Biochemist: The target is a putative repair and recombination protein from Caudoviricetes, possibly just one domain: MDLKTIQDWWKEDSKIDEVLLDESSLKIPRLHQKYLTLYNEFTIGQKRKAQQLKKLRHSKYLYYSGKADPQIYVANPFPHRLLKTDVQEWIGVDDEVAAVEMELEYYNTTVAALDNILKQIHQMSFNIKNAIEWRKFTSGG

The starting nanobody is: QVQLQESGGGLVQPGGSLRLSCAASGTTERLILMGWYRQAPGKERELVASILSSDGAFYAESVEGRFTISRDNVKNTLYLQMNSLKPEDTAMYYCRDFERQSWGQGTQVTVSS

This is the structural model for those sequences.
């Protein structure tokens, strides 16, 4: 599931039939459940990925500091001695770290979009209620 | 690098069924967020179905009720059961790993009228 798909689904799901306001109101709980399920799944995944990144950065800190298991240097030689500030710069450009950071960014942007959609669903319920009351007012009851 | 290989496509008559498979290799990690996309000639690639860590599934409206996504976590294999196929389902079908942004090479599904 990517951001474009979520946005396209919300584009269709956010349409309100102003003629059939009662039917539009009845779909709100199902829409809320749909996007809440996605939000909860992506929030869990976001936290897992953030923890994975934290562990990977620590592993890379050990590697670039010369403190990793000796077997790691046999497979991936690193013939440099770095100052502490240089270690952080090397971690920041490490290809494995960058890949996990992009995976985390996928979760970050998706969670933010879903959070916004859930807020709009809440506002949509309020807007439908107001439209029904306005119709009663203008029709004289 | 995860490698995804789709299979199970082919030619089928309207109303028929096919089961697509996507085998994952090149990783020992469980693939959590997976999905099926399709691309008809001259059209953009679109999501057909996706599966979440809870095995909850989401479907495009055009296929809901006809298609079922599932997976076998032991075999690291994703499935798409396609029933009541229509000519508009004709497309190249792709498997995707969302976390790694990886795609398979695709399997052709053709529903002849």
């Amino acid at each position: 599931m990517d951001l474009k798909t979520i946005q396209d689904w919300w584009k269709e799901d956010s349409k309100i039939d102003e003629v059939l306001l009662d039917e539009s109101s009845l779909k709100i709980p199902r829409l809320h459940q749909k996007y809440l399920t996605l939000y909860n799944e992506f929030t869990i995944g976001q936290k897992r990925k953030a923890q994975q990144l934290k562990k990977l950065r620590h592993s890379k800190y050990l590697y670039y500091s010369g403190k990793a298991d000796p077997q790691i240097y046999v497979a991936n030689p690193f013939p440099h001695r770095l100052l502490k500030t240089d270690v952080q710069e090397w971690i920041g450009v490490d290809d494995e770290v960058a890949a996990v950071e992009m995976e985390l960014e996928y979760y970050n942007t998706t969670v933010a979009a879903l959070d916004n959609i859930l807020k709009q669903i809440h506002q949509m319920s309020f807007n439908i209620k107001n439209a029904i009351e306005w119709r009663k007012f203008t029709s004289g009851g | 690098q995860v490698q995804l290989q789709e299979s199970g496509g082919g030619l089928v008559q309207p109303g028929g069924s096919l089961r697509l498979s996507c085998a994952a290799s090149g990783t020992t990690e469980r693939l959590i967020l997976m999905g099926w996309y399709r691309q008809a000639p001259g059209k953009e690639r679109e999501l057909v179905a996706s599966i979440l860590s809870s095995d909850g599934a989401f479907y495009a409206e055009s296929v809901e009720g006809r298609f079922t996504i599932s997976r076998d976590n032991v075999k690291n294999t994703l499935y798409l059961q396609m029933n009541s196929l229509k000519p508009e389902d004709t497309a190249m079908y792709y498997c995707r790993d969302f976390e790694r942004q990886s795609w398979g090479q695709g399997t052709q599904v053709t529903v002849s009228s």

How does it sit?

Structural biologist: Numbering each chain sequentially, it lies across the target's helices and N-terminus. Binder Leu33, Leu47, Phe58 and Phe98 cover a hydrophobic surface including target Met1, Trp9, Leu38, Phe42, Tyr106 and Tyr107. Binder Arg96 and Glu99 form salt bridges with target Asp2 and Lys49. All structures and binding outcomes here are computed, not measured.

Biochemist: The first trial swaps binder leucine 33 to arginine and serine 53 to glycine. What happens?

Structural biologist: Leu33 rests against target Phe42, Tyr106 and Tyr107, while Ser53 hydrogen-bonds to target Glu41. The variant is predicted to bind more weakly than its parent, the best design so far, and has no reliable pose. Charge may suit that aromatic patch badly.

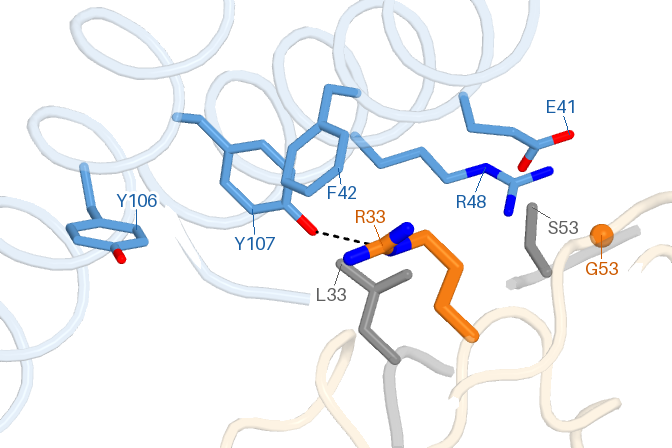
Leucine 33 to arginine and serine 53 to glycine near target Glu41, Phe42 and Tyr107, with old side chains gray, new ones orange and target residues blue. Throughout, dashed lines are the polar contacts of just the one model drawn; the discussion ignores those that don't recur across predictions.

Biochemist: What about isoleucine 32 to leucine, leucine 33 to isoleucine and serine 54 to asparagine?

Structural biologist: Ile32 grazes target Arg48, Leu33 meets the aromatic patch, and Ser54 hydrogen-bonds to target Glu41. This is a much poorer predicted binder. Its placement is uncertain, so contacts cannot explain why.

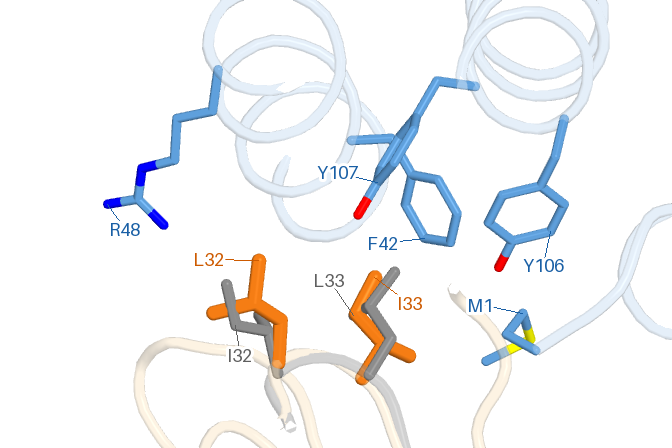
Swaps at 32 and 33, overlaid on the parent's pose, near target Phe42 and Arg48.

Biochemist: And isoleucine 32 to phenylalanine, leucine 52 to phenylalanine and phenylalanine 98 to tyrosine?

Structural biologist: The old residues touch, respectively, target Arg48 lightly, Glu41, and Met1 with Tyr106. The variant is predicted to bind far more tightly and becomes the parent. Phe32 lies against target Arg48, Phe52 spreads over target Leu38, Glu41 and Phe42, and Tyr98 hydrogen-bonds to the backbone of target Met1. Broader coverage probably outweighs losing Ser53's hydrogen bond, though no swap earns credit alone.

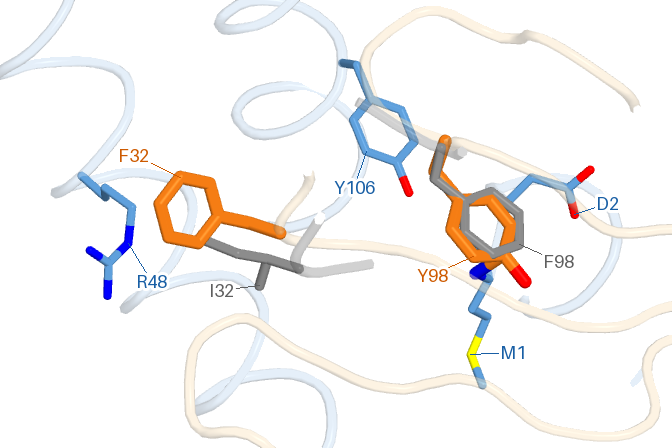
Swaps at 32 and 98 near target Met1, Arg48 and Tyr106.

Biochemist: Leucine 33 to glutamate, serine 50 to arginine and arginine 100 to tyrosine?

Structural biologist: Leu33 covers the aromatics, Ser50 hydrogen-bonds to target Met1's backbone, and Arg100 sits near the like-charged target Lys49. The result is far inferior by the score. Glu33 and Arg50 hydrogen-bond to target Tyr107, and Arg50 pairs with target Asp2, but the pose shifts and Arg96 loses its salt bridge. Burying charges probably costs more than these bonds repay.

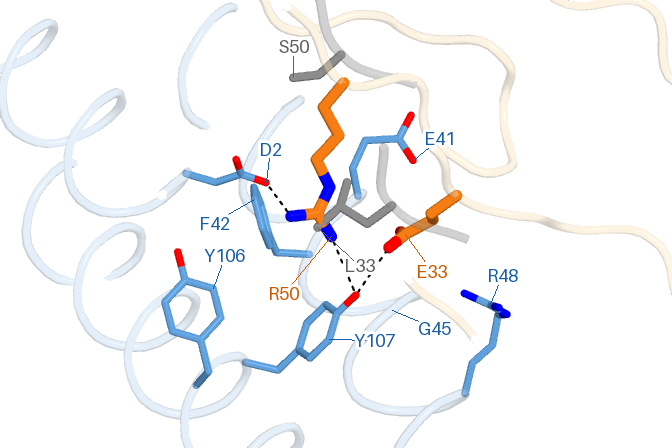
Swaps at 33 and 50 near target Asp2, Phe42 and Tyr107.

Biochemist: How do phenylalanine 52 to lysine, serine 53 to tryptophan and arginine 100 to asparagine fare?

Structural biologist: Phe52 covers target Leu38, Glu41 and Phe42, Ser53 skims target Ile44 and Gly45, and Arg100 neighbors target Lys49. The design is predicted to bind much worse, without a dependable pose. Lysine may replace the ring's hydrophobic face poorly.

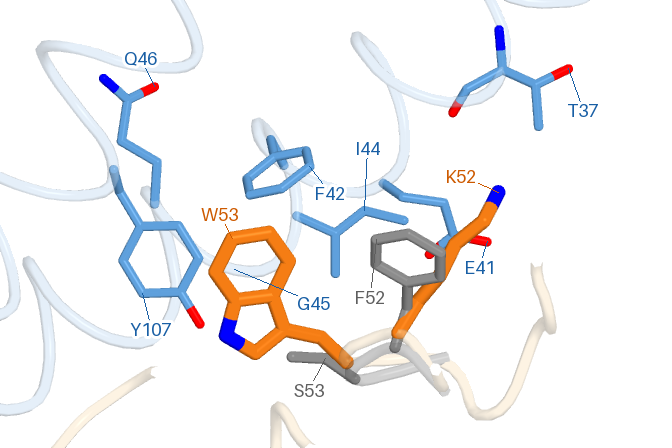
Swaps at 52 and 53, overlaid on the parent's pose, near target Glu41, Phe42 and Ile44.

Biochemist: Suppose phenylalanine 52 to lysine comes with glutamate 29 to aspartate and phenylalanine 32 to valine?

Structural biologist: Phe52 sits as before, Glu29 brushes target Gln52, and Phe32 leans on target Arg48. This is predicted to bind far more weakly. No trustworthy pose emerges, perhaps because two contacting rings are gone.

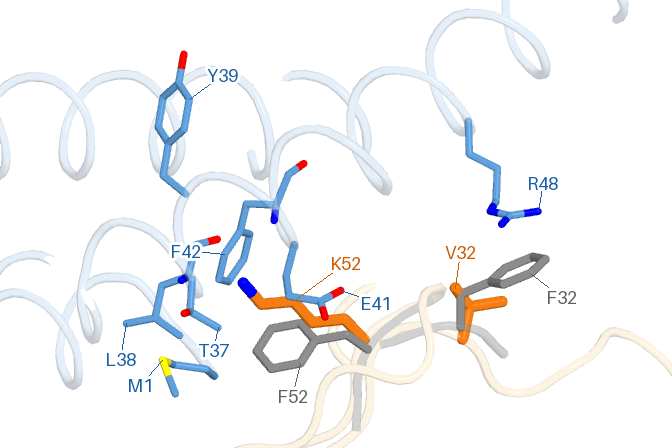
Swaps at 32 and 52, overlaid on the parent's pose, near target Leu38, Phe42 and Arg48.

Biochemist: Serine 50 to tryptophan, phenylalanine 58 to valine and glutamate 99 to histidine?

Structural biologist: Ser50 bonds to target Met1, Phe58 covers target Met1, Trp9, Lys34 and Leu38, and Glu99 engages target Lys49 and Tyr107. They give a much poorer predicted binder with no clear placement. Crowding, lost packing and a missing salt bridge could each contribute.

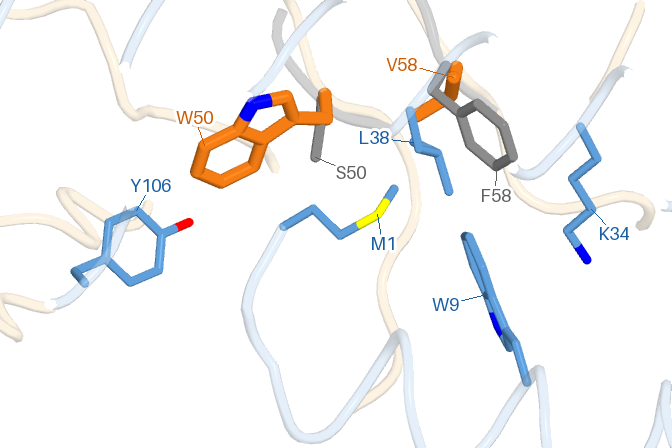
Swaps at 50 and 58, overlaid on the parent's pose, near target Met1, Trp9 and Leu38.

Biochemist: Leucine 33 to valine, phenylalanine 52 to serine and phenylalanine 58 to leucine?

Structural biologist: Together the old residues cover the target's surface from Trp9 through Leu38 to Phe42. The variant is greatly inferior by the score, its pose unresolved. Smaller side chains presumably leave gaps.

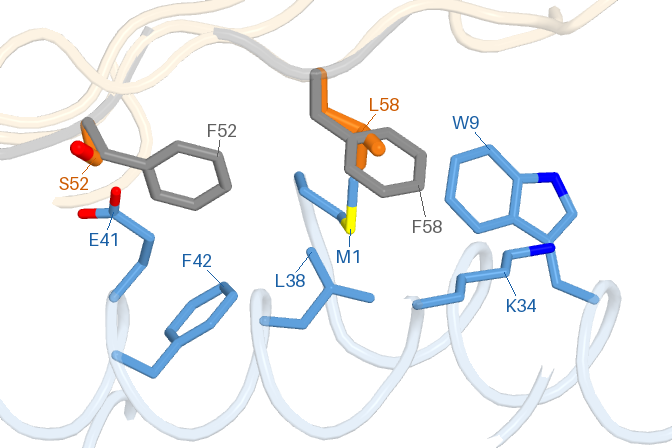
Swaps at 52 and 58, overlaid on the parent's pose, near target Trp9, Leu38 and Phe42.

Biochemist: What of aspartate 55 to glycine and glutamate 99 to aspartate?

Structural biologist: Asp55 has no lasting contact. Glu99 engages target Lys49 and Tyr107 but lies near the like-charged target Glu103. The pair is predicted to bind better and gives the new parent. Asp99 keeps both partners while clearing Glu103, and Phe32 gains packing on target Gly45 and Tyr107. Less repulsion may help, although Gly55, still out of contact, could matter indirectly.

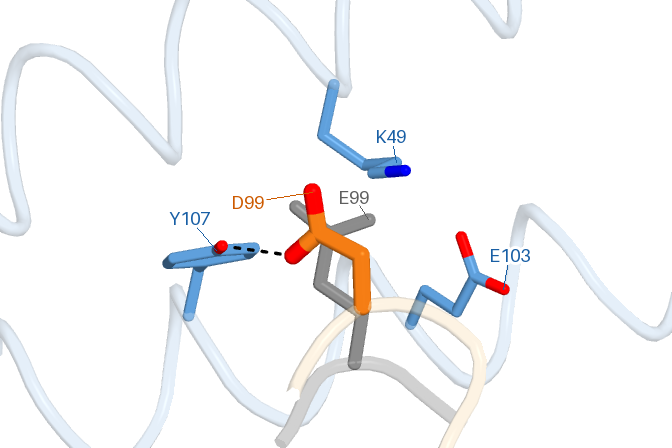
Glutamate 99 to aspartate near target Lys49, Glu103 and Tyr107.

Biochemist: Then phenylalanine 32 to tyrosine, tyrosine 98 to phenylalanine and aspartate 99 to glutamate?

Structural biologist: Phe32 lies along target Ile44, Gly45, Arg48 and Tyr107, Tyr98 bonds to target Met1, and Asp99 to target Lys49 and Tyr107. Predicted binding is about level, so the parent stays. Tyr32 hydrogen-bonds to the target backbone at Glu41 and Gly45, whereas Phe98 loses its hydrogen bond. Glu99 adds a salt bridge to target Arg48 but approaches Glu103 again. Gains and losses may cancel.

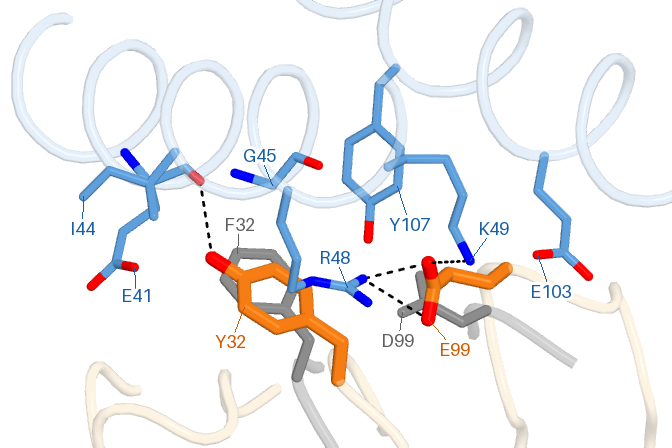
Swaps at 32 and 99 near target Gly45, Arg48, Lys49 and Glu103.

Biochemist: Glycine 56 to aspartate, phenylalanine 58 to glycine and aspartate 99 to glutamine?

Structural biologist: Gly56 grazes target Glu41, Phe58 covers target Trp9 and Leu38, and Asp99 pairs with target Lys49. This is predicted to bind much more weakly, with no credible pose. Likely costs are neighboring acids, a missing ring and a lost salt bridge.

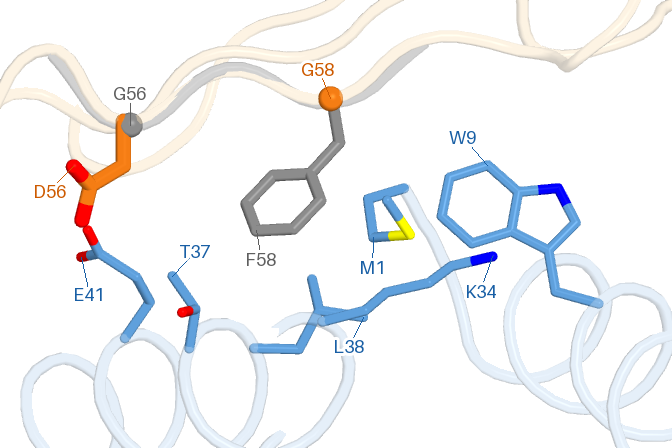
Swaps at 56 and 58, overlaid on the parent's pose, near target Trp9, Leu38 and Glu41.

Biochemist: Phenylalanine 32 to leucine, tyrosine 98 to arginine and aspartate 99 to tyrosine?

Structural biologist: Those positions hold target Arg48, Met1 and Lys49, respectively. A far poorer predicted binder results, and its position is unclear. Trading two rings and an acid may undo both packing and charge pairing.

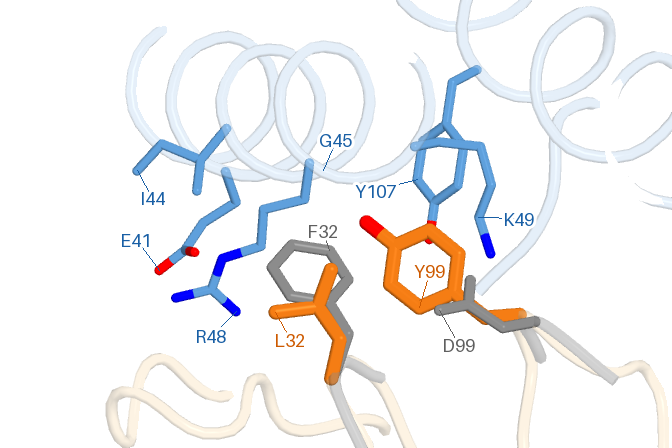
Swaps at 32 and 99, overlaid on the parent's pose, near target Arg48, Lys49 and Tyr107.

Biochemist: And aspartate 99 to tyrosine alongside phenylalanine 52 to isoleucine and arginine 96 to threonine?

Structural biologist: Asp99 pairs with target Lys49, Phe52 covers target Leu38 and Phe42, and Arg96 now only brushes target Asp2. The variant is predicted to bind far worse and cannot be placed reliably. Again, losing an acid and a ring may be responsible.

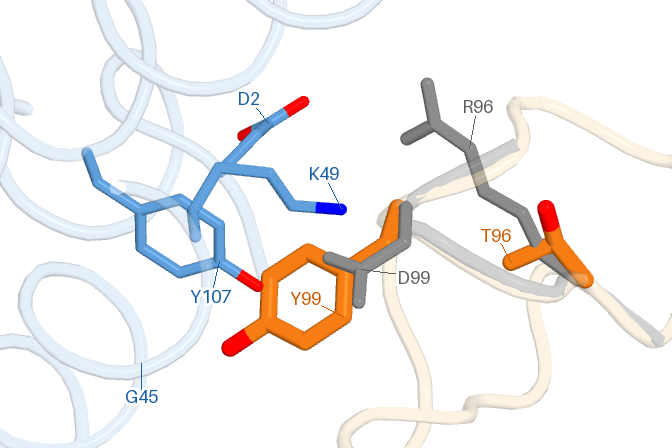
Swaps at 96 and 99, overlaid on the parent's pose, near target Asp2 and Lys49.

Biochemist: Leucine 33 to phenylalanine, tyrosine 59 to isoleucine and tyrosine 98 to tryptophan?

Structural biologist: Leu33 touches target Phe42, Tyr59 skims target Trp9, and Tyr98 bonds to target Met1. By the score, this is far inferior. Phe33 keeps its partner and Ile59 has none. Trp98 reaches target Asp2, Phe42, Tyr106, Tyr107 and Thr110 but abandons Met1. That loss, or crowding, may outweigh its wider reach.

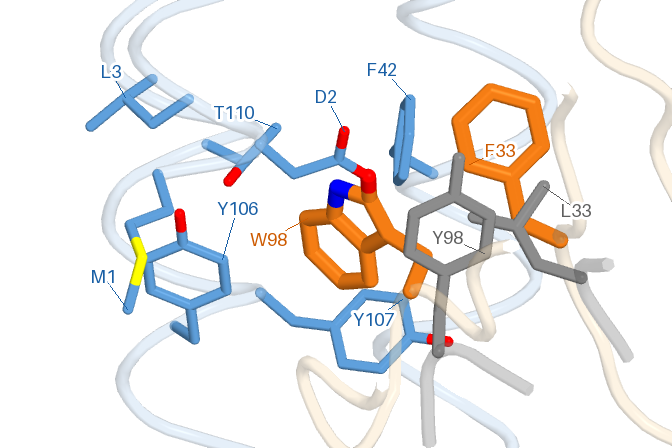
Swaps at 33 and 98 near target Met1, Phe42 and Tyr106.

Biochemist: Arginine 30 to proline, glycine 56 to alanine and glutamine 101 to lysine?

Structural biologist: Only Gly56 touches the target, lightly, at Glu41. This design is a better predicted binder and becomes the parent. Lys101 lies against target Tyr106, Ala56 brushes target Thr37 and Glu41, and Phe58 regains target Lys34. Pro30 makes no steady contact but might stiffen its loop. Their contributions cannot be separated.

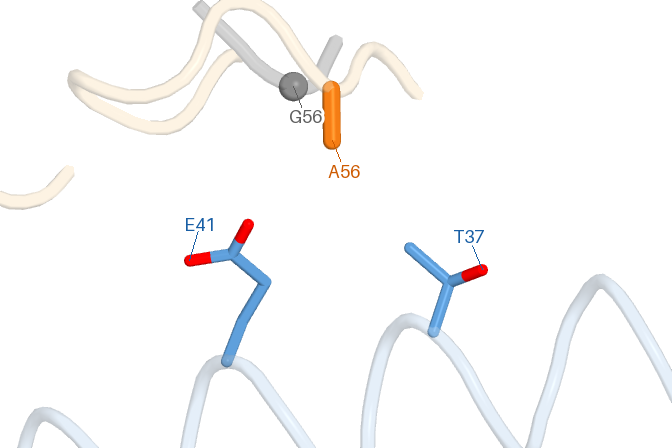
Glycine 56 to alanine near target Thr37 and Glu41.

Biochemist: Leucine 33 to histidine, serine 50 to phenylalanine and phenylalanine 52 to tyrosine?

Structural biologist: Leu33 and Phe52 share target Phe42, while Ser50 touches target Met1. The variant is predicted to bind much more weakly. In a different pose, His33 hydrogen-bonds to target Glu41, Phe50 meets target Met1 and Trp9, and Tyr52 bonds to target Lys34's backbone. None touches Phe42, which may explain the drop.

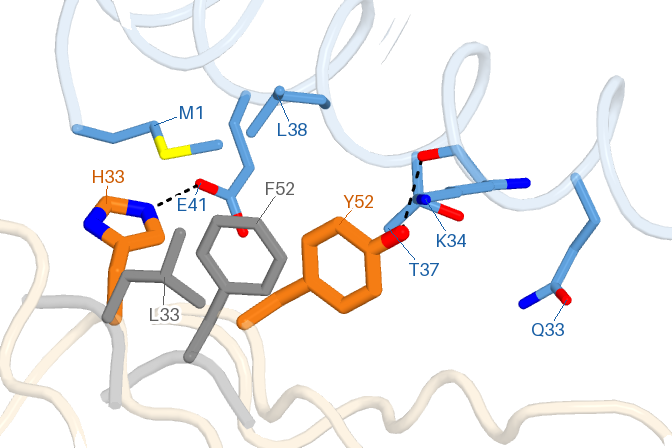
Swaps at 33 and 52, with the parent overlaid on the new pose, near target Met1, Lys34 and Glu41.

Biochemist: Which design leads overall?

Structural biologist: The one carrying Pro30, Phe32, Phe52, Gly55, Ala56, Tyr98, Asp99 and Lys101. It has a confidently modelled interface and is predicted to bind far more tightly than the start: QVQLQESGGGLVQPGGSLRLSCAASGTTEPLFLMGWYRQAPGKERELVASIFSSGAAFYAESVEGRFTISRDNVKNTLYLQMNSLKPEDTAMYYCRDYDRKSWGQGTQVTVSS

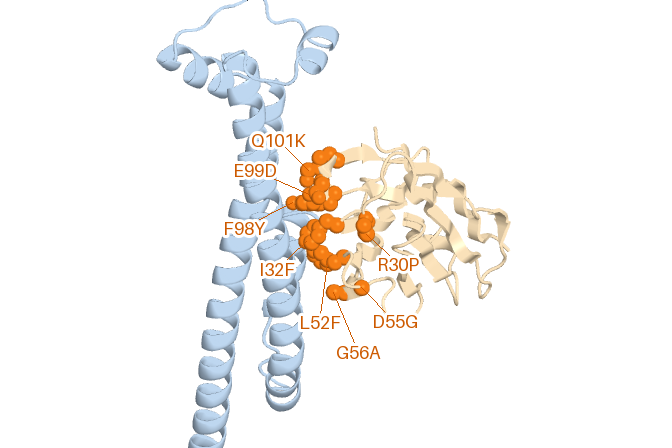
The whole final complex, with the target pale blue, the binder pale orange and changed side chains as orange spheres.

Biochemist: So what does this target want?

Structural biologist: The predictions favor hydrophobic coverage edged with polar bonds. Binder Leu47 and Phe58 cover target Met1 and Trp9, while Leu33 and Phe52 cover target Phe42. Phenylalanine or tyrosine suits binder position 32, against target Arg48, and 98, against target Met1. Binder Ser54 bonds to target Glu41, and an acid at 99 meets target Tyr107 and Arg48 or Lys49.

They disfavor replacing binder Leu33, enlarging Ser50, shrinking the rings at 32, 52 or 58, and neutralizing 99. Because swaps always came in groups, each preference remains an inference.